Mutations in a minibinder against a Pasteurellaceae NAD(P)-binding domain-containing protein

The target is an NAD(P)-binding domain-containing protein from Pasteurellaceae: MILICGANGLLGRAICEKLPAEQTIAVLRQIPTDSFFSEQNIAVETADLLDIESCHLLLQKTQPKLLITVVGGKNEQGIRSDKIANINLIQAVENHSPNTKVILVTSVGCGEQWEQISPMAQQALGEALAAKTEAENYLQQTELNWLIIRPGGLNNEEEQNNFRIVKVLPKERKMYVSRKSVATAIVNLINEGKNHNIYSVISQE

The starting design is a 70-residue minibinder: SEEFSEEEKETIEVARRRFGGSFAAIIAFLKRMQDAWDNFVEPEPDEDLTREEQQKIFQFIFFHTAEALN

The two are predicted to dock like this:
């Protein structure tokens, strides 16, 4: 079973479309208002990922082989969901499903890449990048199997023939990439058995 | 200080027209783009820019100093 957290977002839905539906569980904050998951026969679980006990129950119940989280941003109260929910999920995996491989999706500019973005981007984006970096740092210090995926800027274009999976950002710094391309990159890295690595997903041109 | 490509020069021209060299306007633009980036979603359209122009400008500012847009 593959657990997708943040599954109702645009990237989460793109990932769900590339996975075997019968092996996929979409984790949502609430029951969806459309038929996207039901029409594809994708199972749905609801959970409040800001509540650690909800995360414990989720991992106890599902015992997934793989957890992919694309939880980002802040909630309506200004709480950094991308920090708190992701760390809660990782802690729940450690406590209740330690054989689960964790795929954490963050962003270009996290971690050491902070030094590669402009001072103005640092000022404007720093809160979000710091929150996501804290989740990366937590995951890296665990005994879990994991991957960290840093997409660039996302658009709704068709899958690109020339997207890149890189460990070091190139000088050209072409960073916009389609959600469908990022979803393919994640699946490729999982199928290749990549582990304990950080990859950025960007456009080649 | 490297020379900008022809695409980057076009992006600079569009950004100068849109923001008029105002750092405050550029910061406001970055904050709007941040919400989309933060949540892995498409940004809200800028009333004076195409989606393609928004992406190119944001990508440029993300890696280059906004001073190039003065």

Every structure and every effect on binding here is a computational prediction, not a measurement.

The first round makes F40A, in the loop after the binder's second helix, and Q55M, in its third helix. The predicted interaction is essentially undisturbed, so the starting design remains the parent sequence. F40 lies against target L11, V70, V105 and L154, whereas alanine only grazes target G9 and L10. Residue 55 shifts from target Y176 to G153, and binder E42 picks up a salt bridge to target R179. Either the gains offset the lost packing or the phenyl ring contributes little.

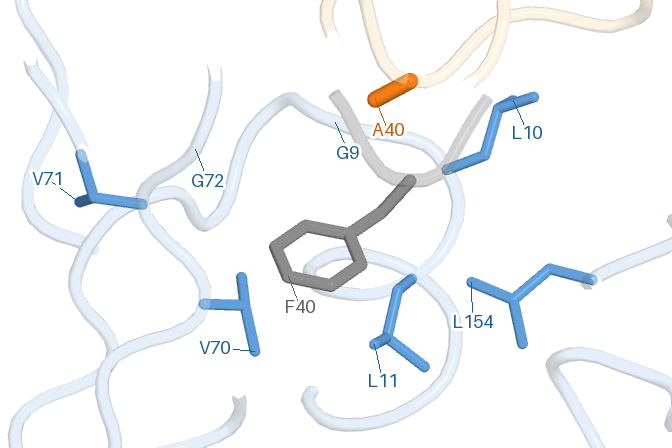
F40A, with the old side chain gray, the new one orange, and target residues including L10, L11, V70 and L154 blue. Only one of the repeated predictions is pictured each time, with dashes for its possible hydrogen bonds; a bond that most other predictions lack is treated as absent in the text.

Under F40V and E42I, both in that loop, the predicted affinity moves downward, and neither is kept. Valine is much smaller than the ring it replaces, and isoleucine removes an acid near target R179. The variant cannot be placed reliably, so its contacts offer no explanation.

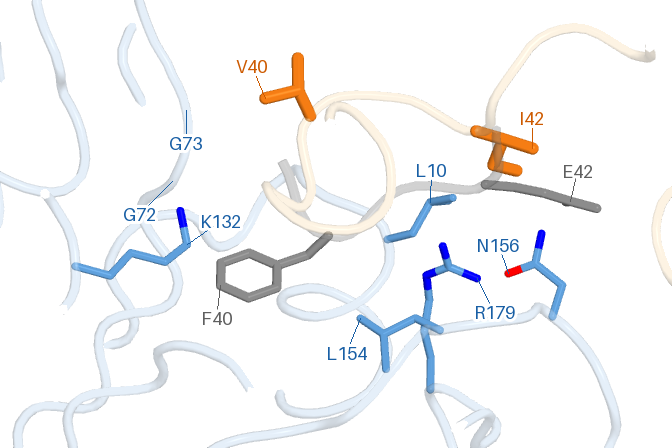
F40V and E42I laid onto the parent's pose, near target L10, L154, N156 and R179.

What F63I and A66G produce is far weaker predicted binding, and the parent sequence stands. In the parent, F63 of the third helix rests on target R173 and M175, and A66, just beyond it, on target M120. Both mutations trim nonpolar surface, a plausible cost, though there is no dependable pose to confirm it.

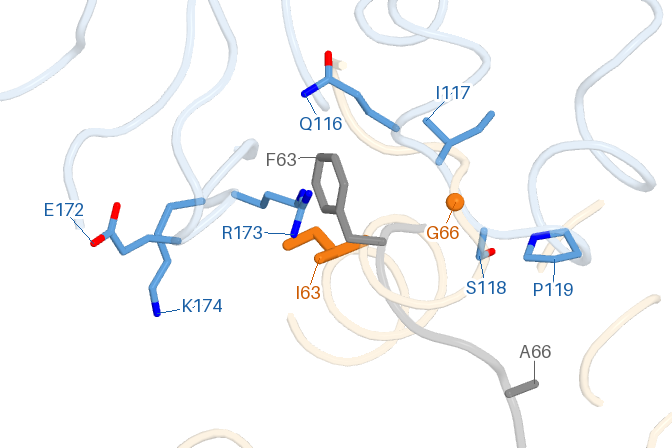
F63I and A66G superposed on the parent's pose, beside target I117, S118 and R173.

For F62A alone, the computed verdict is greatly worsened binding, and the mutation is dropped. F62 reaches from the third helix into a hydrophobic patch of target V108, I117, A121, L125 and M175. The alanine variant has no well-defined placement, but a methyl group presumably leaves most of that patch uncovered.

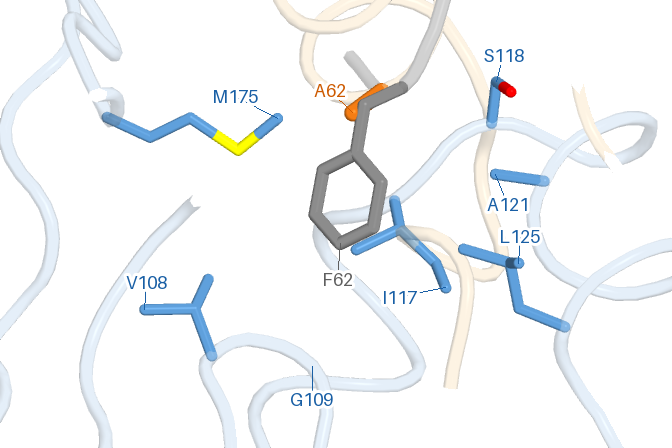
F62A laid onto the parent's pose, among target V108, I117, A121, L125 and M175.

Due to F58Y and F62Y together, the modelled interaction is severely undermined, and the parent is retained. Binder F58 sits one turn from F62, against target L125, M175 and Y176. Each mutation brings a hydroxyl into largely nonpolar surroundings, which can be costly without a hydrogen-bond partner. The pose is uncertain, and this round cannot separate the two.

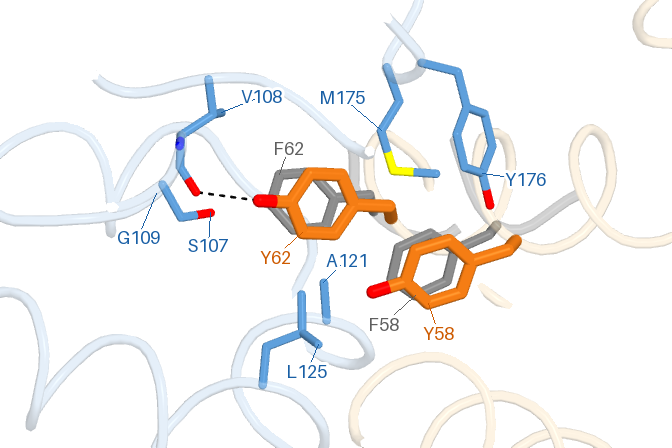
F58Y and F62Y with target V108, L125, M175 and Y176.

Under F40D, the predicted affinity moves sharply upward, and this variant becomes the parent sequence. The aspartate gives up the ring's contacts with target V70, V105 and L154 and settles against target G9, L10 and L11. It hydrogen-bonds to the backbone of those two leucines and forms a salt bridge with target R179. The leucines begin a helix, where exposed amides and the helix dipole typically welcome a carboxylate, and that probably explains much of the gain. Binder E42 also pairs with target R179, and binder Q55 gains a hydrogen bond to target N155.

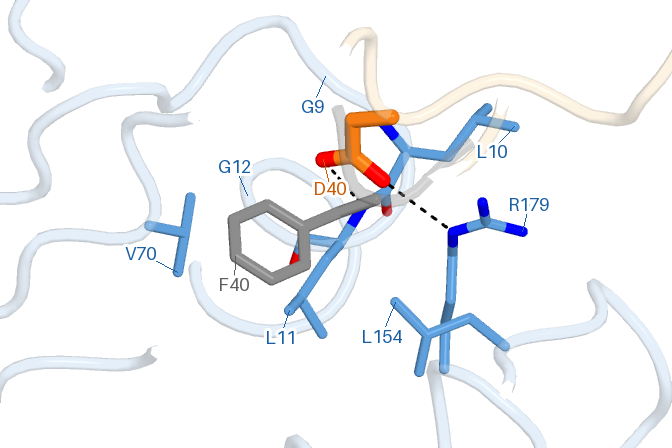
F40D with target G9, L10, L11, G12 and R179.

What Q34G, in the second helix, and I61F, in the third, produce is tighter predicted binding, and both join the parent sequence. Their own contacts do not explain it. Glycine loses the glutamine's packing against target L125 and A128, while residue 61 keeps its backbone hydrogen bond to target S118 but leaves target M120. Nearby, binder D38 gains hydrogen bonds to target G73, and binder W37 regains contact with target G152. The helix may seat differently, but neither mutation can be credited alone.

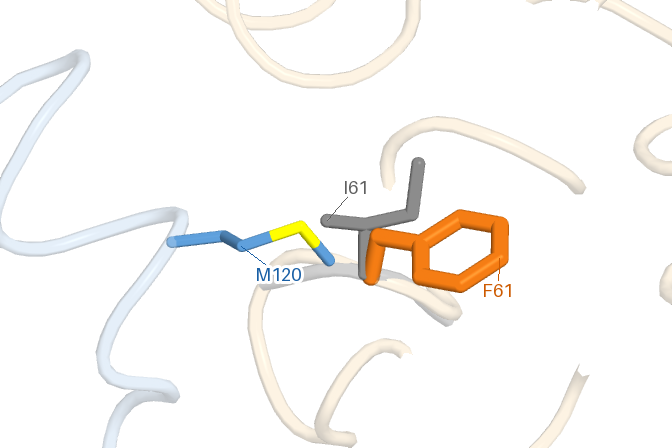
I61F beside target M120.

With I27V and W37L, both in the second helix, the computed verdict is steady binding, and the parent is unchanged. Valine keeps the isoleucine's contacts with target M120 and Q123 and adds A124. W37 spans target S107, G152, G153, L154 and M175, of which leucine reaches only G153 and L154. The full indole thus seems dispensable, at least when the valine and a renewed contact between binder F23 and target M120 can compensate.

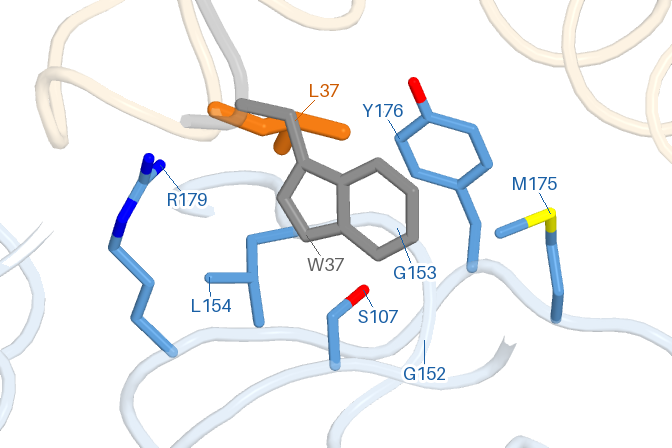
W37L with target S107, G152, G153, L154 and M175.

Under D40L, the expected affinity moves downward, so the aspartate stays. Leucine makes a main-chain hydrogen bond to target L10, but its side chain can neither accept bonds from the target backbone nor pair with target R179. The two residues are similarly branched, which suggests that polarity and charge matter more here than shape.

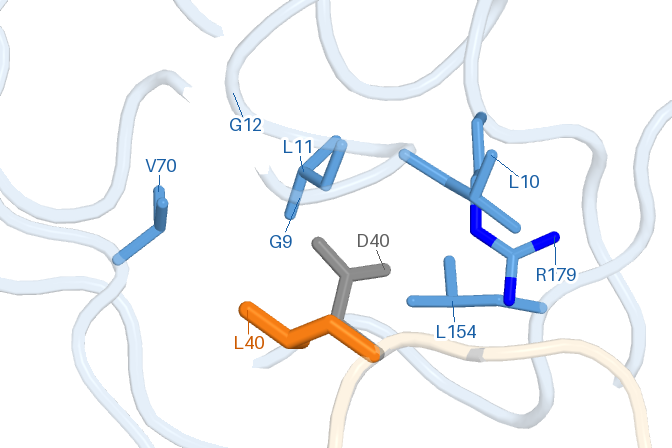
D40L with target G9, L10, L11 and R179.

What F62Y produces on its own is essentially unaltered predicted binding, and it is not adopted. Tyrosine keeps the phenylalanine's hydrophobic contacts and backbone bonds to target S118, and its hydroxyl finds a partner in the backbone of target V108. This casts suspicion on F58Y, or the combination, in the earlier double tyrosine variant, although the parent has changed since then.

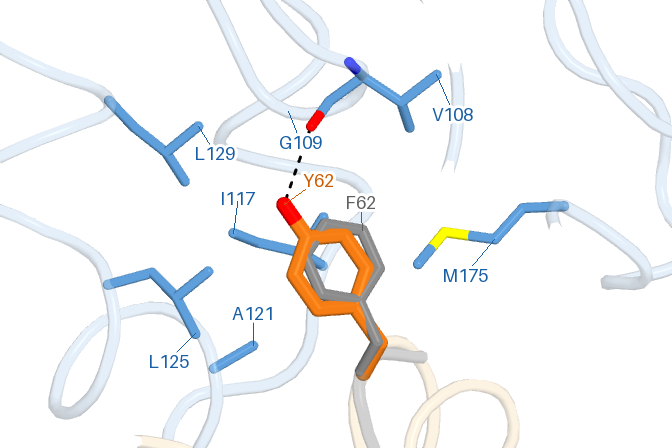
F62Y among target V108, I117, A121, L125 and M175.

For H64I, in the loop after the third helix, the verdict is again steady predicted binding, and the histidine stays. Histidine only brushes target S118 and R173. Isoleucine lies against that arginine, which binder E3 and F4 now also reach, but these contacts appear too peripheral to matter.

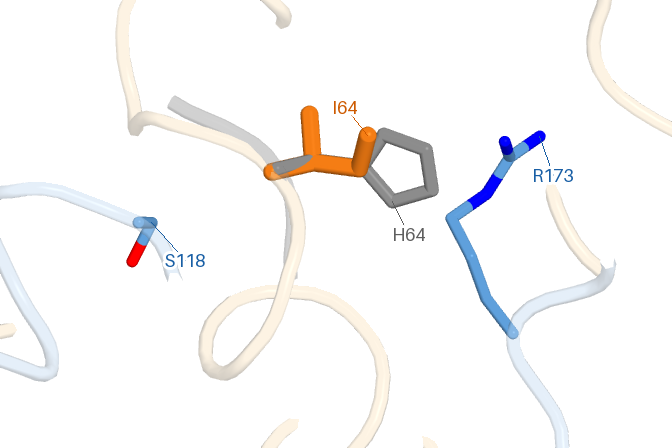
H64I beside target S118 and R173.

Due to D38P and F63V, the predicted interaction is badly undermined, and both are discarded. D38, late in the second helix, forms salt bridges with target R80 and K132 and hydrogen bonds with target G73. Proline, lacking both charge and an amide hydrogen, merely leans on target K132. Valine, meanwhile, loses the packing of F63 against target I117, R173 and M175. Either loss could account for the drop.

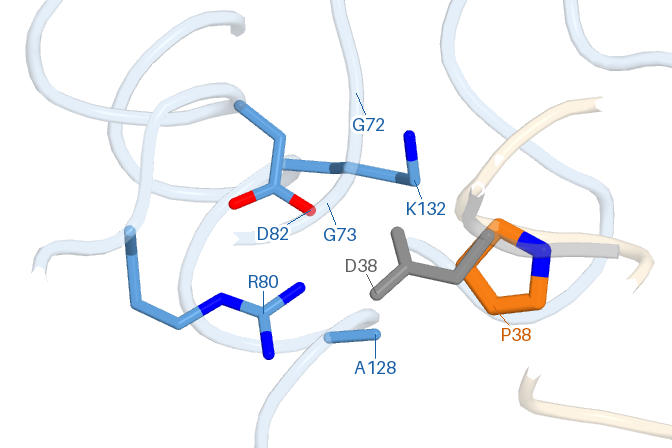
D38P with target G73, R80, D82 and K132.

Under N39T and V41Y, which flank binder D40, the modelled affinity moves downward, and the parent is kept. Before and after, residue 39 only skims target G73, and residue 41 only skims target L10 and R179. Binder F58 loses its contact with target M175, but nothing at the mutated positions clearly explains the result.

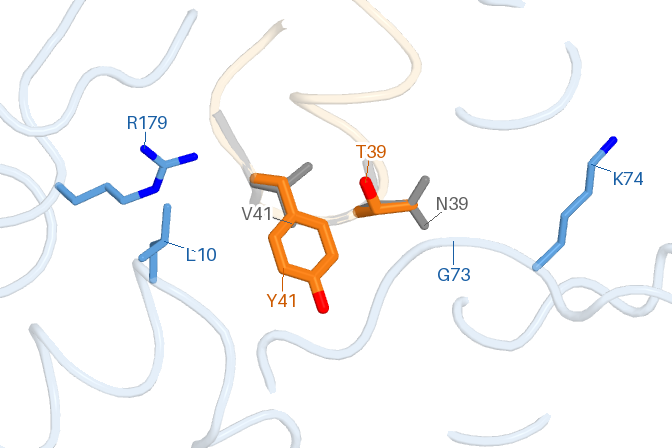
N39T and V41Y near target L10, G73, K74 and R179.

What D40N and Q59W produce is weaker predicted binding, and neither is carried forward. Asparagine still bonds to the backbone of target L10 and L11, but the salt bridge to target R179 becomes a hydrogen bond. In the third helix, Q59 hydrogen-bonds to the backbone of target R173, M175 and Y176. Tryptophan trades those bonds for new packing against target V108, G152 and G153, while binder F58 and F62 both lose target M175. The missing charge and the added bulk may each contribute.

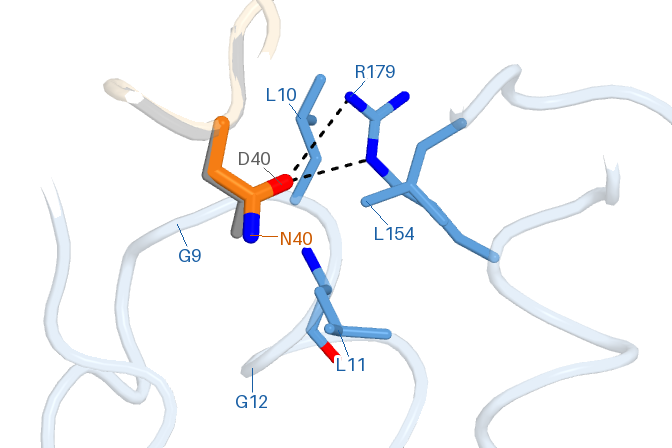
D40N with target L10, L11 and R179.

For the loop mutation E42Q, the computed verdict is steady binding, and the parent stands. Glutamine exchanges the salt bridge to target R179 for contact with target N156. Since binder D40 already engages that arginine, a second acid probably adds little.

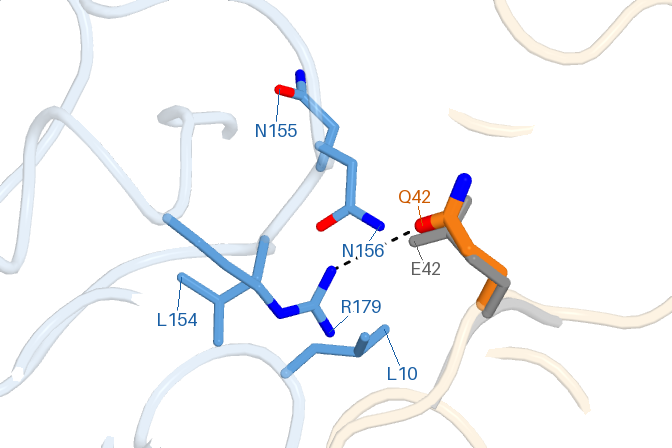
E42Q near target N155, N156 and R179.

Due to E7Q and D40A, the modelled interaction is undermined, and the pair is set aside. In the first helix, the salt bridge from E7 to target K174 softens to a hydrogen bond. Alanine at 40 touches target G9 but loses the bonds to target L10, L11 and R179. That loss fits the D40L result, though E7Q may share the cost.

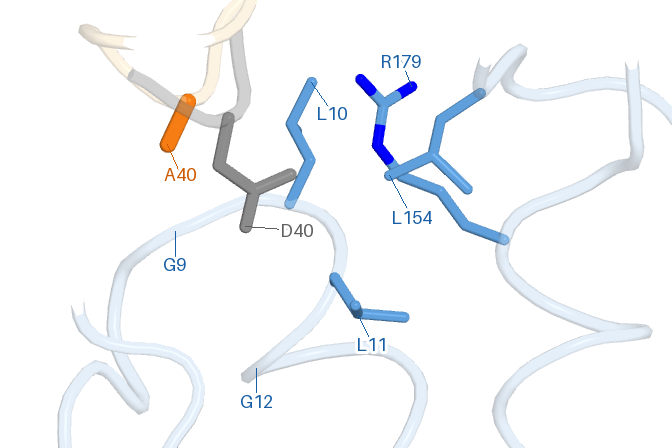
D40A with target G9, L10, L11 and R179.

The best design overall carries Q34G, F40D and I61F, has a confidently modelled interface, and is predicted to bind far better than the start: SEEFSEEEKETIEVARRRFGGSFAAIIAFLKRMGDAWDNDVEPEPDEDLTREEQQKIFQFFFFHTAEALN

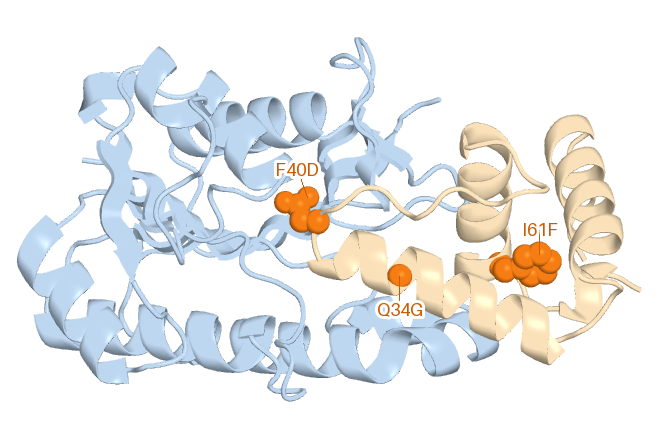
The whole final complex, with the target pale blue, the binder pale orange and the side chains that differ from the start as orange spheres.

The predictions favor a binder that combines a charged anchor with a hydrophobic one. Binder position 40 does best with aspartate, which meets the backbone of target L10 and L11 and the charge of target R179. Position 62 wants an aromatic ring, phenylalanine or tyrosine, on the patch around target V108, L125 and M175. Single mutations support both preferences. Paired mutations suggest, less firmly, keeping phenylalanines at 58 and 63, an aspartate at 38 for target R80 and K132, and a glutamine at 59 for the target backbone around M175. Binder G34 and F61 are favored as a pair.

There appears to be latitude at binder positions 27, 37, 55 and 64, and for glutamine at 42. The predictions argue against removing the charge at 40 or the ring at 62 and, more tentatively, against a smaller aliphatic residue at 63, proline at 38, tyrosine at 58, tryptophan at 59, or N39T combined with V41Y.